# Fitting a minibinder to a Levilactobacillus protein tyrosine phosphatase

The surface that this 80-residue helical binder covered on its target, a protein tyrosine phosphatase from Levilactobacillus, was largely polar. It centred on a short, threonine-rich helix running into an alanine and a proline, with loops and charged side chains around it.

Target sequence: MHQSMGTLLSTILLATSLGGLVAPPVAAQAVRRPTPIAQSATVGREIRLKSAPNVRDLGGYVNQRGQRIKPHRLIRSASLSNLSPADGRKLAKVYHLKTDVDLRTLSEQTTAPDAKIAGVRHVSDPVFLKWGKASGNLSDRVKGNGVKNMETFYRNAVLSRQGRHAYRTLFLILLKTPRKDAVLWHCSAGKDRAGMGTMLILSALDVSRRTINRDYLLSNRYLAAKNAVTLSQDRRNGDTATQLANAKAQAGVRMAFLNAAYRAIDHHYGSVQRYLHRGLGLTSAQLTRLQKAYLTPAKH

Starting binder: MTIFGKLDIVAHSGSPVLEEVLYLIGRRLRAIGPKNLTEEDLEEIKKEVEKEVKKEEDKKRLERFYKNIMEEILELAKKA

Co-folded model of the target and the binder:
Amino acid sequence: MHQSMGTLLSTILLATSLGGLVAPPVAAQAVRRPTPIAQSATVGREIRLKSAPNVRDLGGYVNQRGQRIKPHRLIRSASLSNLSPADGRKLAKVYHLKTDVDLRTLSEQTTAPDAKIAGVRHVSDPVFLKWGKASGNLSDRVKGNGVKNMETFYRNAVLSRQGRHAYRTLFLILLKTPRKDAVLWHCSAGKDRAGMGTMLILSALDVSRRTINRDYLLSNRYLAAKNAVTLSQDRRNGDTATQLANAKAQAGVRMAFLNAAYRAIDHHYGSVQRYLHRGLGLTSAQLTRLQKAYLTPAKH
Amino acid sequence: MTIFGKLDIVAHSGSPVLEEVLYLIGRRLRAIGPKNLTEEDLEEIKKEVEKEVKKEEDKKRLERFYKNIMEEILELAKKA
């Protein structure tokens, strides 16, 4: 089933579909008013670091009640294993980072530990403890279908006991973080495990699904250079044409992947909101405290 | 580029035999420190993984990794 994004194409031309589609640009139609902040507020603010890609401050997003996420509190990222000391100081000092939540497997954390950042605590919080069948066999690109493997990965990340434990831990860290401090969560590329965590956090803050999905797809923009390097390395390592095709399918994000998580949540819990309660064990009081801690009132 | 940043890139390649090698390299780096990593360490790890490699494709991939990447890993380790 396909949700029409452009609403009105009313008509007959709606054969266009989507997975991964970017909405057409809003025409610069008549201007005029103080625009709602929606366009600028729906794009996460890139933190441009020389030594880590896909780093974004979620501050500035506006939720469905007109409240804005506070800047310098909620940061999503790719791996920090290449992070330079200067970029680490920028995260700690400019963005007030205090907690680095590492969603990677234990093997990934061993192979490529995060850089140490003075004053920042590293927390191991793996969504999957190890690679394998439960994580969609992503390490074996000879077998299977790369898109289907990613869909299995997303489904099991949100349904498994380990994945639910990891995302609950992330929320508990957010609830305990002083109002002046930031939390960063990451995986390897910052697109999937971190993207699902971002979807859950933004849902808890009452951000619209349209904005959540748009933020999710921004990973394709911010990872383009890293993906080119990774594919070049794959060729140097002797990947076959089949392995490279699966690597390309897995290198970006698509709505088919995130929709696998949404469908799994809807099927087993009924909604993301019920998943926050029943899957992650978050109480209404905790969700209210989270909103008070990370949202400002709408401005007149 | 740091040594761990390079290992992260290569580990993302989706090859199980390379994933095992990279895991063992990461463990070795943690045990002895990057500046103490030697070519002999990498060869010891290669030999350990080779004991379990059965597929010819995986043998070729392991040899190509060592041919193409080992010097860069040693150089990055020295700069750590």

Every structure and effect reported here came from prediction, not measurement. All mutations were in the binder, and each mutant was built on and compared with the incumbent, the best design up to that point.

## The binder's N-terminal end and outer contacts

The first mutant was T2L/R61T. Binder Thr2 had hydrogen-bonded to target Asn82 and the backbone of target Ser81, while binder Arg61 had made a salt bridge to target Asp239 and a hydrogen bond to target Gln243. This variant was predicted to bind far more weakly than the start, and it could not be placed reliably. Leucine lacks threonine's hydroxyl and threonine lacks arginine's charge and reach, so either mutation could have been responsible.

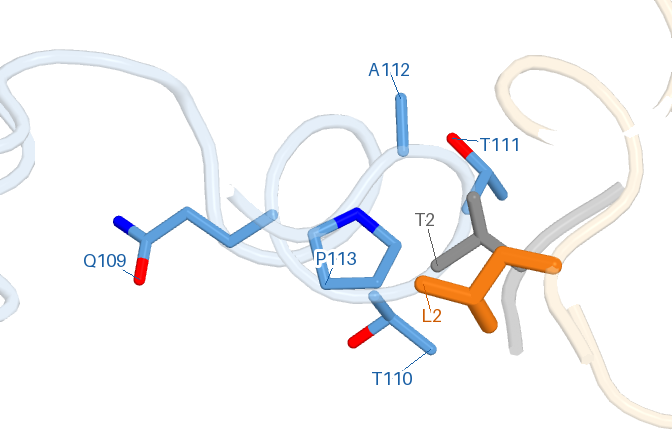
T2L, with the old binder laid onto the new pose, showing the old side chain in gray, the new in orange and target Gln109 to Pro113 in blue. Each close-up shows one of several predicted models, with close polar atoms joined by dashes; only those that persist from model to model count as bonds in the text.

In F4Y/R27K, binder Phe4 had rested against target Ala112 and Pro113, and binder Arg27 against target Thr110. The pair was predicted to be strongly affinity-enhancing and became the incumbent. Tyr4 kept the ring's contacts and added target Ser81, Lys27 only grazed Thr110, and binder Leu7 now met target Thr111. The tyrosine's longer reach offered a plausible reason, although neither mutation was tested alone.

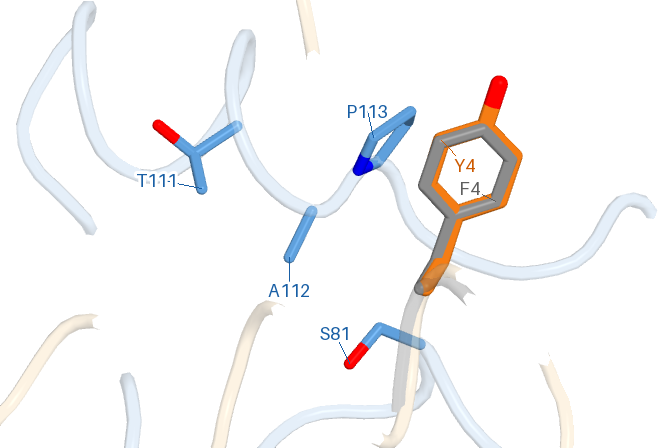
F4Y beside target Ser81, Thr111, Ala112 and Pro113.

F65S replaced binder Phe65, in helix 4, which had just brushed target Asn237. It made no appreciable difference to predicted binding and was not kept. Ser65 sat against Asn237, while several polar links disappeared, including a salt bridge from binder Asp8 to target Lys226. Neither the ring nor that bridge seemed essential.

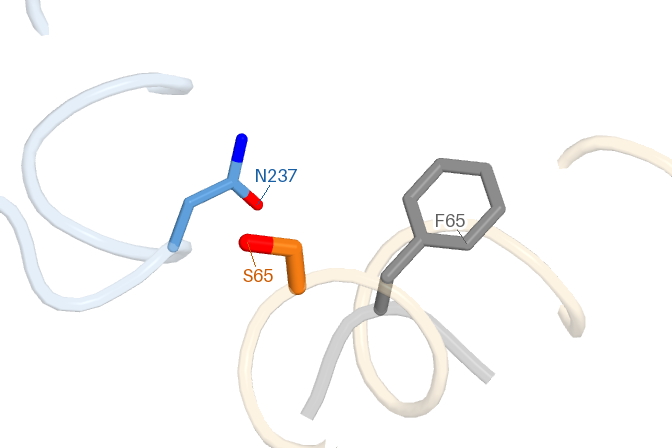
F65S beside target Asn237.

M1H altered the binder's first residue, which had made only glancing contact with target Asn82. It left a far weaker binder in the prediction and was dropped. No dependable pose emerged, and methionine's slight contact did not explain so large an effect.

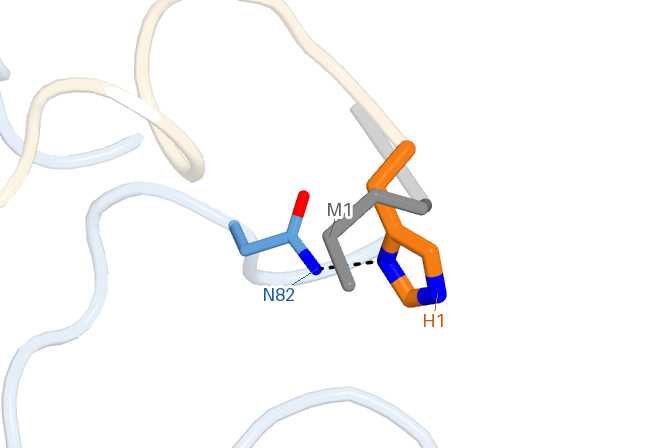
M1H beside target Asn82.

## Along the binder's first helix and its flanking loops

S13L lay in the loop after helix 1, where the backbone of binder Ser13 had hydrogen-bonded to target Arg141. With leucine swapped in, modelled binding ended up weaker, so the incumbent stayed. Leu13 lay against target Asp234 and Asn237 instead, and the binder also lost hydrogen bonds to target Glu108, Thr111 and Gln233. The larger, nonpolar side chain may have drawn the loop away from its partner.

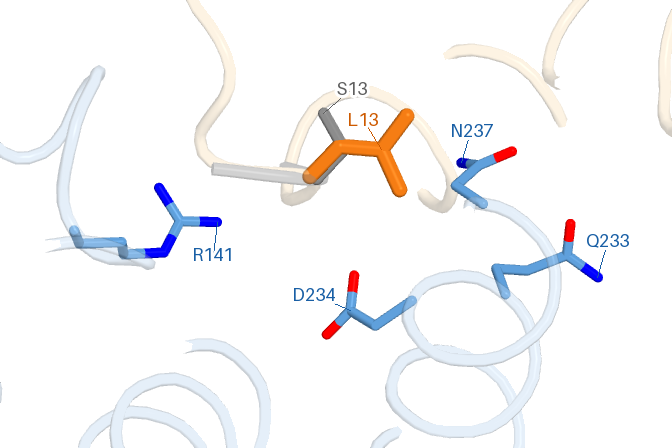
S13L with target Arg141, Gln233, Asp234 and Asn237.

G5L put a side chain on binder Gly5, which had skimmed target Ser81 and Asn82. The expected effect was a far looser hold, and glycine was retained. The mutant had no trustworthy placement, perhaps because leucine could not fit where helix 1 approached this target loop.

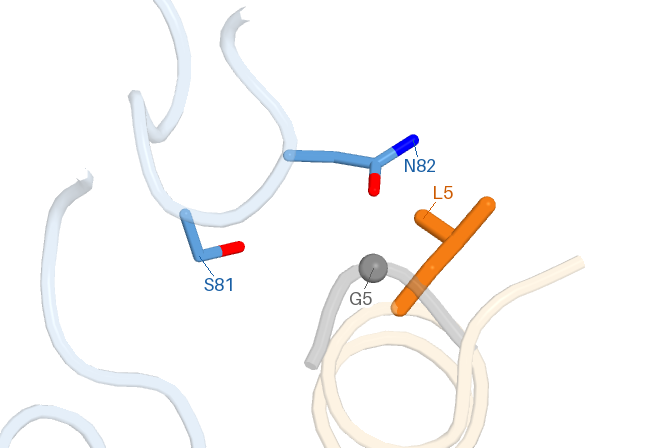
G5L beside target Ser81 and Asn82.

M1F returned to binder Met1 and its light touch on target Asn82. The variant was predicted to bind more weakly than the incumbent and was set aside. Phe1 made fuller contact with Asn82, and binder Arg30 gained a hydrogen bond to the backbone of target Thr110, so the contacts did not account for the loss. Together with M1H, this suggested that rings suited the position less well than flexible methionine.

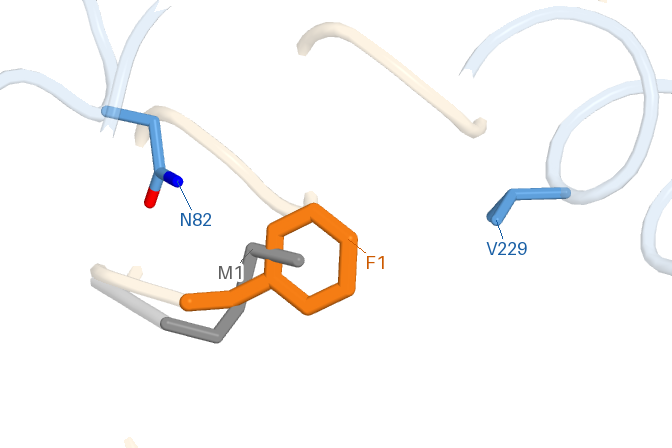
M1F with target Asn82 and Val229.

A11Y enlarged binder Ala11, in helix 1, which had scarcely reached target Thr111. It was computed to be affinity-enhancing and was carried forward. Tyr11 lay against target Glu108, Thr111 and Trp131 and hydrogen-bonded to the tryptophan, while binder His12 settled against Glu108. The ring probably filled unused space and gave its hydroxyl a partner, outweighing lost contacts such as that between binder Tyr4 and target Ser81.

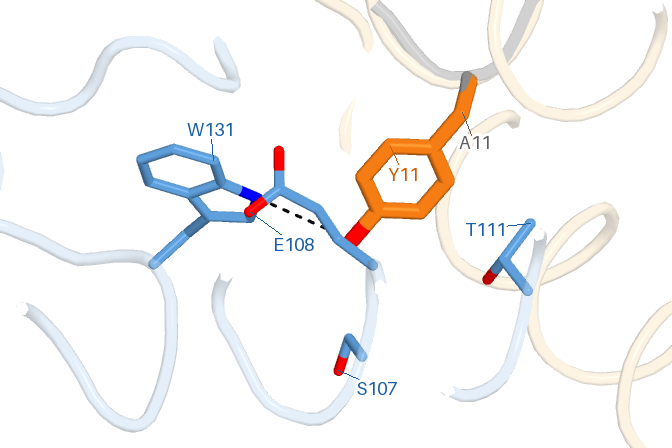
A11Y among target Ser107, Glu108, Thr111 and Trp131.

D8R reversed the charge of binder Asp8, one helical turn away, which had touched target Ala112 and formed salt bridges with target Arg104 and Lys226. It severely impaired predicted binding and was discarded. No convincing pose was found. A long, positive side chain would likely have been crowded or repelled beside those two basic residues.

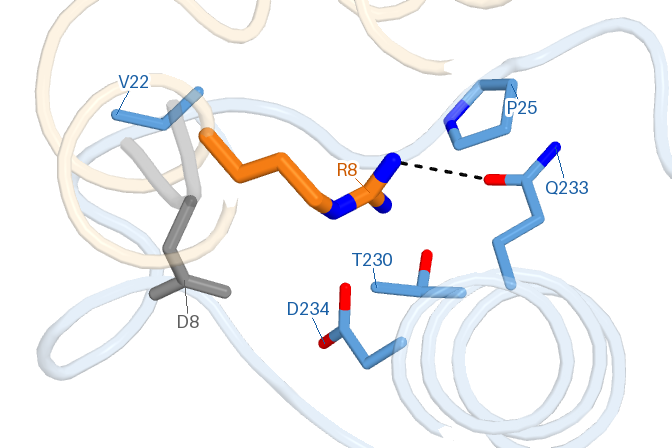
D8R, with the old binder laid onto the new pose, and target Val22, Pro25, Thr230, Gln233 and Asp234.

## The binder's second helix and its neighbours

E19R reversed a charge in helix 2, where binder Glu19 had leaned on target Ser139. It left an equally good binder, by prediction, and was not adopted. Arg19 touched the same serine, and elsewhere one hydrogen bond was gained and another lost. With an uncharged partner, either long side chain apparently served.

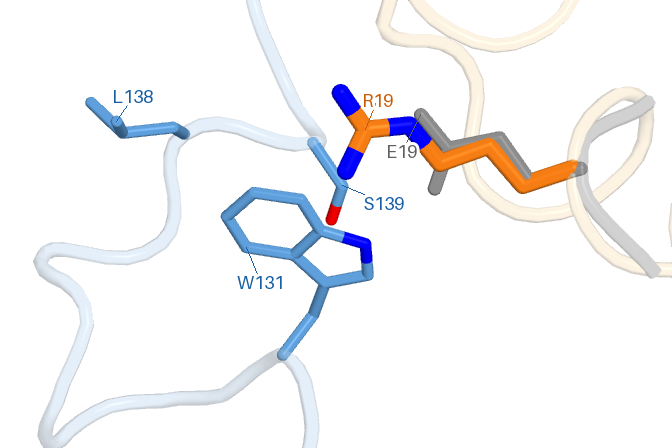
E19R with target Trp131, Leu138 and Ser139.

I9V/E57L changed two marginal contacts, binder Ile9 in helix 1 with target Thr230 and binder Glu57 in helix 4 with target Gln243. With both swapped in, computed binding ended up far weaker, and the incumbent stood. Neither new residue held a steady target contact, and binder Arg64 and Asn68 lost links to the target stretch from Arg236 to Gly238. An indirect effect on helix packing was possible, but it could not be assigned to either mutation.

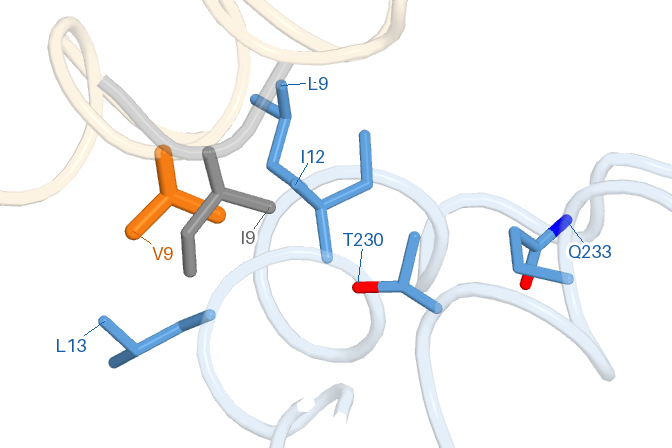
I9V with target Leu9, Ile12, Leu13, Thr230 and Gln233.

S13T revisited binder Ser13 and its backbone hydrogen bond to target Arg141. The predicted hold was neither tighter nor looser, so serine remained. Thr13 preserved the bond, as leucine had not, suggesting that a small polar residue suited this loop.

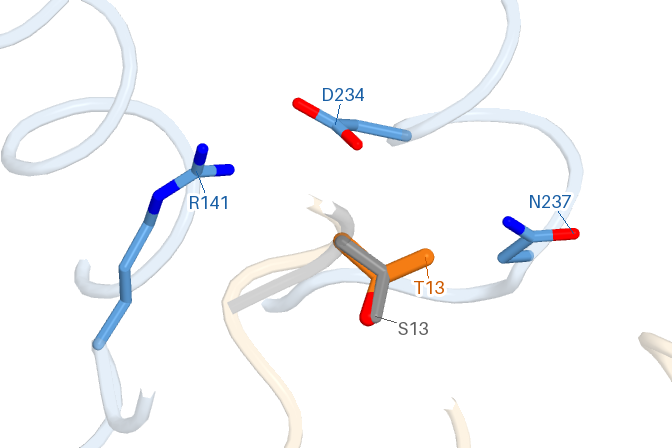
S13T with target Arg141, Asp234 and Asn237.

L22A shortened binder Leu22, in helix 2, which had only grazed target Thr111. The variant was expected to bind more strongly than the incumbent and replaced it. Ala22 touched Thr111 just as lightly, but the pose shifted, and the contacts lost included the salt bridge from binder Asp8 to target Arg104. The contacts left the gain unexplained, although removing bulk may have let the helices settle differently.

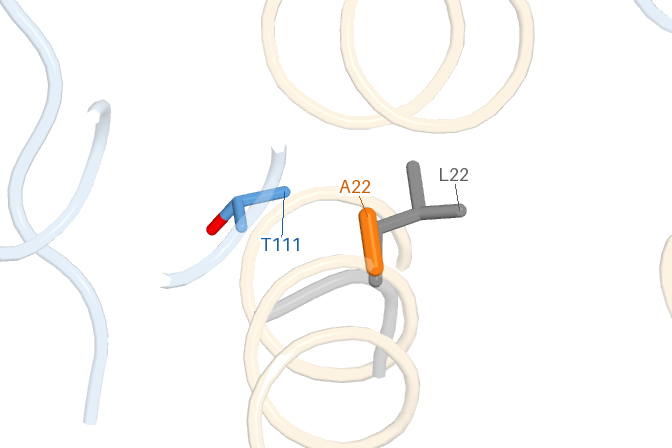
L22A near target Thr111, with the old binder laid onto the new pose.

## The target stretch from Ser107 to Pro113

Y4I exchanged binder Tyr4, then lying against target Ser81, Ala112 and Pro113, for a branched aliphatic residue. It was modelled as affinity-reducing and was not kept. Ile4 met the same three residues, but the pose moved and binder Thr2 lost its hydrogen bond to the Ser81 backbone. A flat ring, a common partner for proline, probably positioned this end of the binder better.

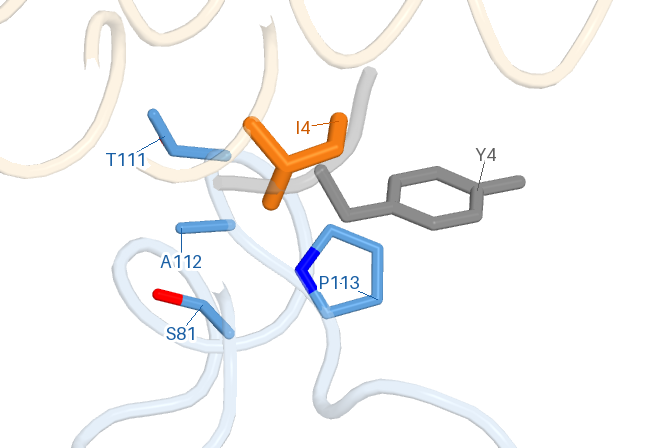
Y4I beside target Ser81, Thr111, Ala112 and Pro113.

Y23F removed the hydroxyl from binder Tyr23, in helix 2, which had rested on target Ser107 and Thr110. It made essentially no difference to predicted binding, and tyrosine stayed. Phe23 kept both contacts despite a shift in pose, implying that the ring supplied most of the interaction.

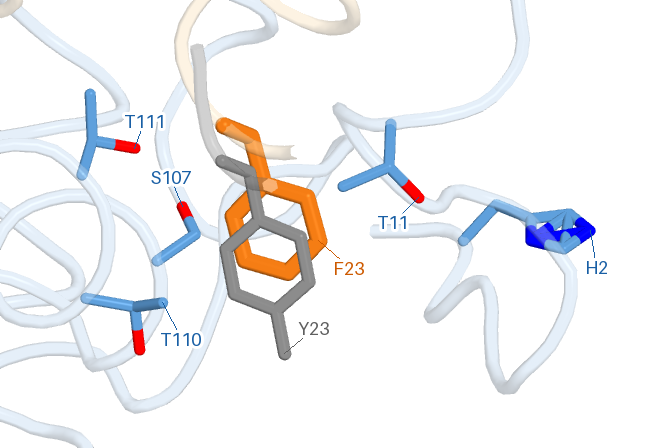
Y23F with target His2, Thr11, Ser107, Thr110 and Thr111.

## The interface as a whole

The best design carried F4Y/A11Y/L22A/R27K. It was predicted to bind far better than the start, with a confidently modelled interface.

Final binder: MTIYGKLDIVYHSGSPVLEEVAYLIGKRLRAIGPKNLTEEDLEEIKKEVEKEVKKEEDKKRLERFYKNIMEEILELAKKA

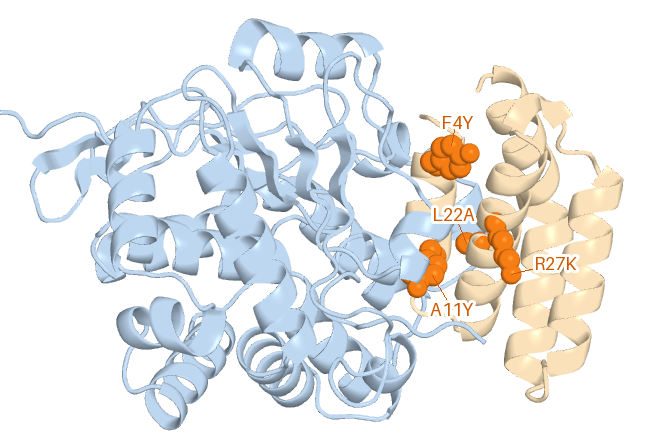
The final complex, with the target in pale blue, the binder in pale orange and the side chains that differ from the start as orange spheres.

The predictions favored an interface carried mainly by the binder's N-terminus and first helix. Binder Thr2 supplied hydrogen bonds to target Ser81 and Asn82, and the ring of binder Tyr4 covered target Ala112 and Pro113. Binder position 11 suited a large aromatic with a polar tip, its tyrosine ultimately bonding to target Ser107 and Trp131, while binder His12 bonded to target Glu108. Elsewhere on the binder, the preferences were aspartate at 8, a small polar residue at 13, alanine over leucine at 22 and a ring, with or without a hydroxyl, at 23.

The predictions disfavored rings at binder position 1, isoleucine at 4, leucine's bulk at 5 or 13, and arginine at 8, near the target's basic residues. T2L/R61T and I9V/E57L were pairs to avoid, although the part played by each single mutation remained unresolved.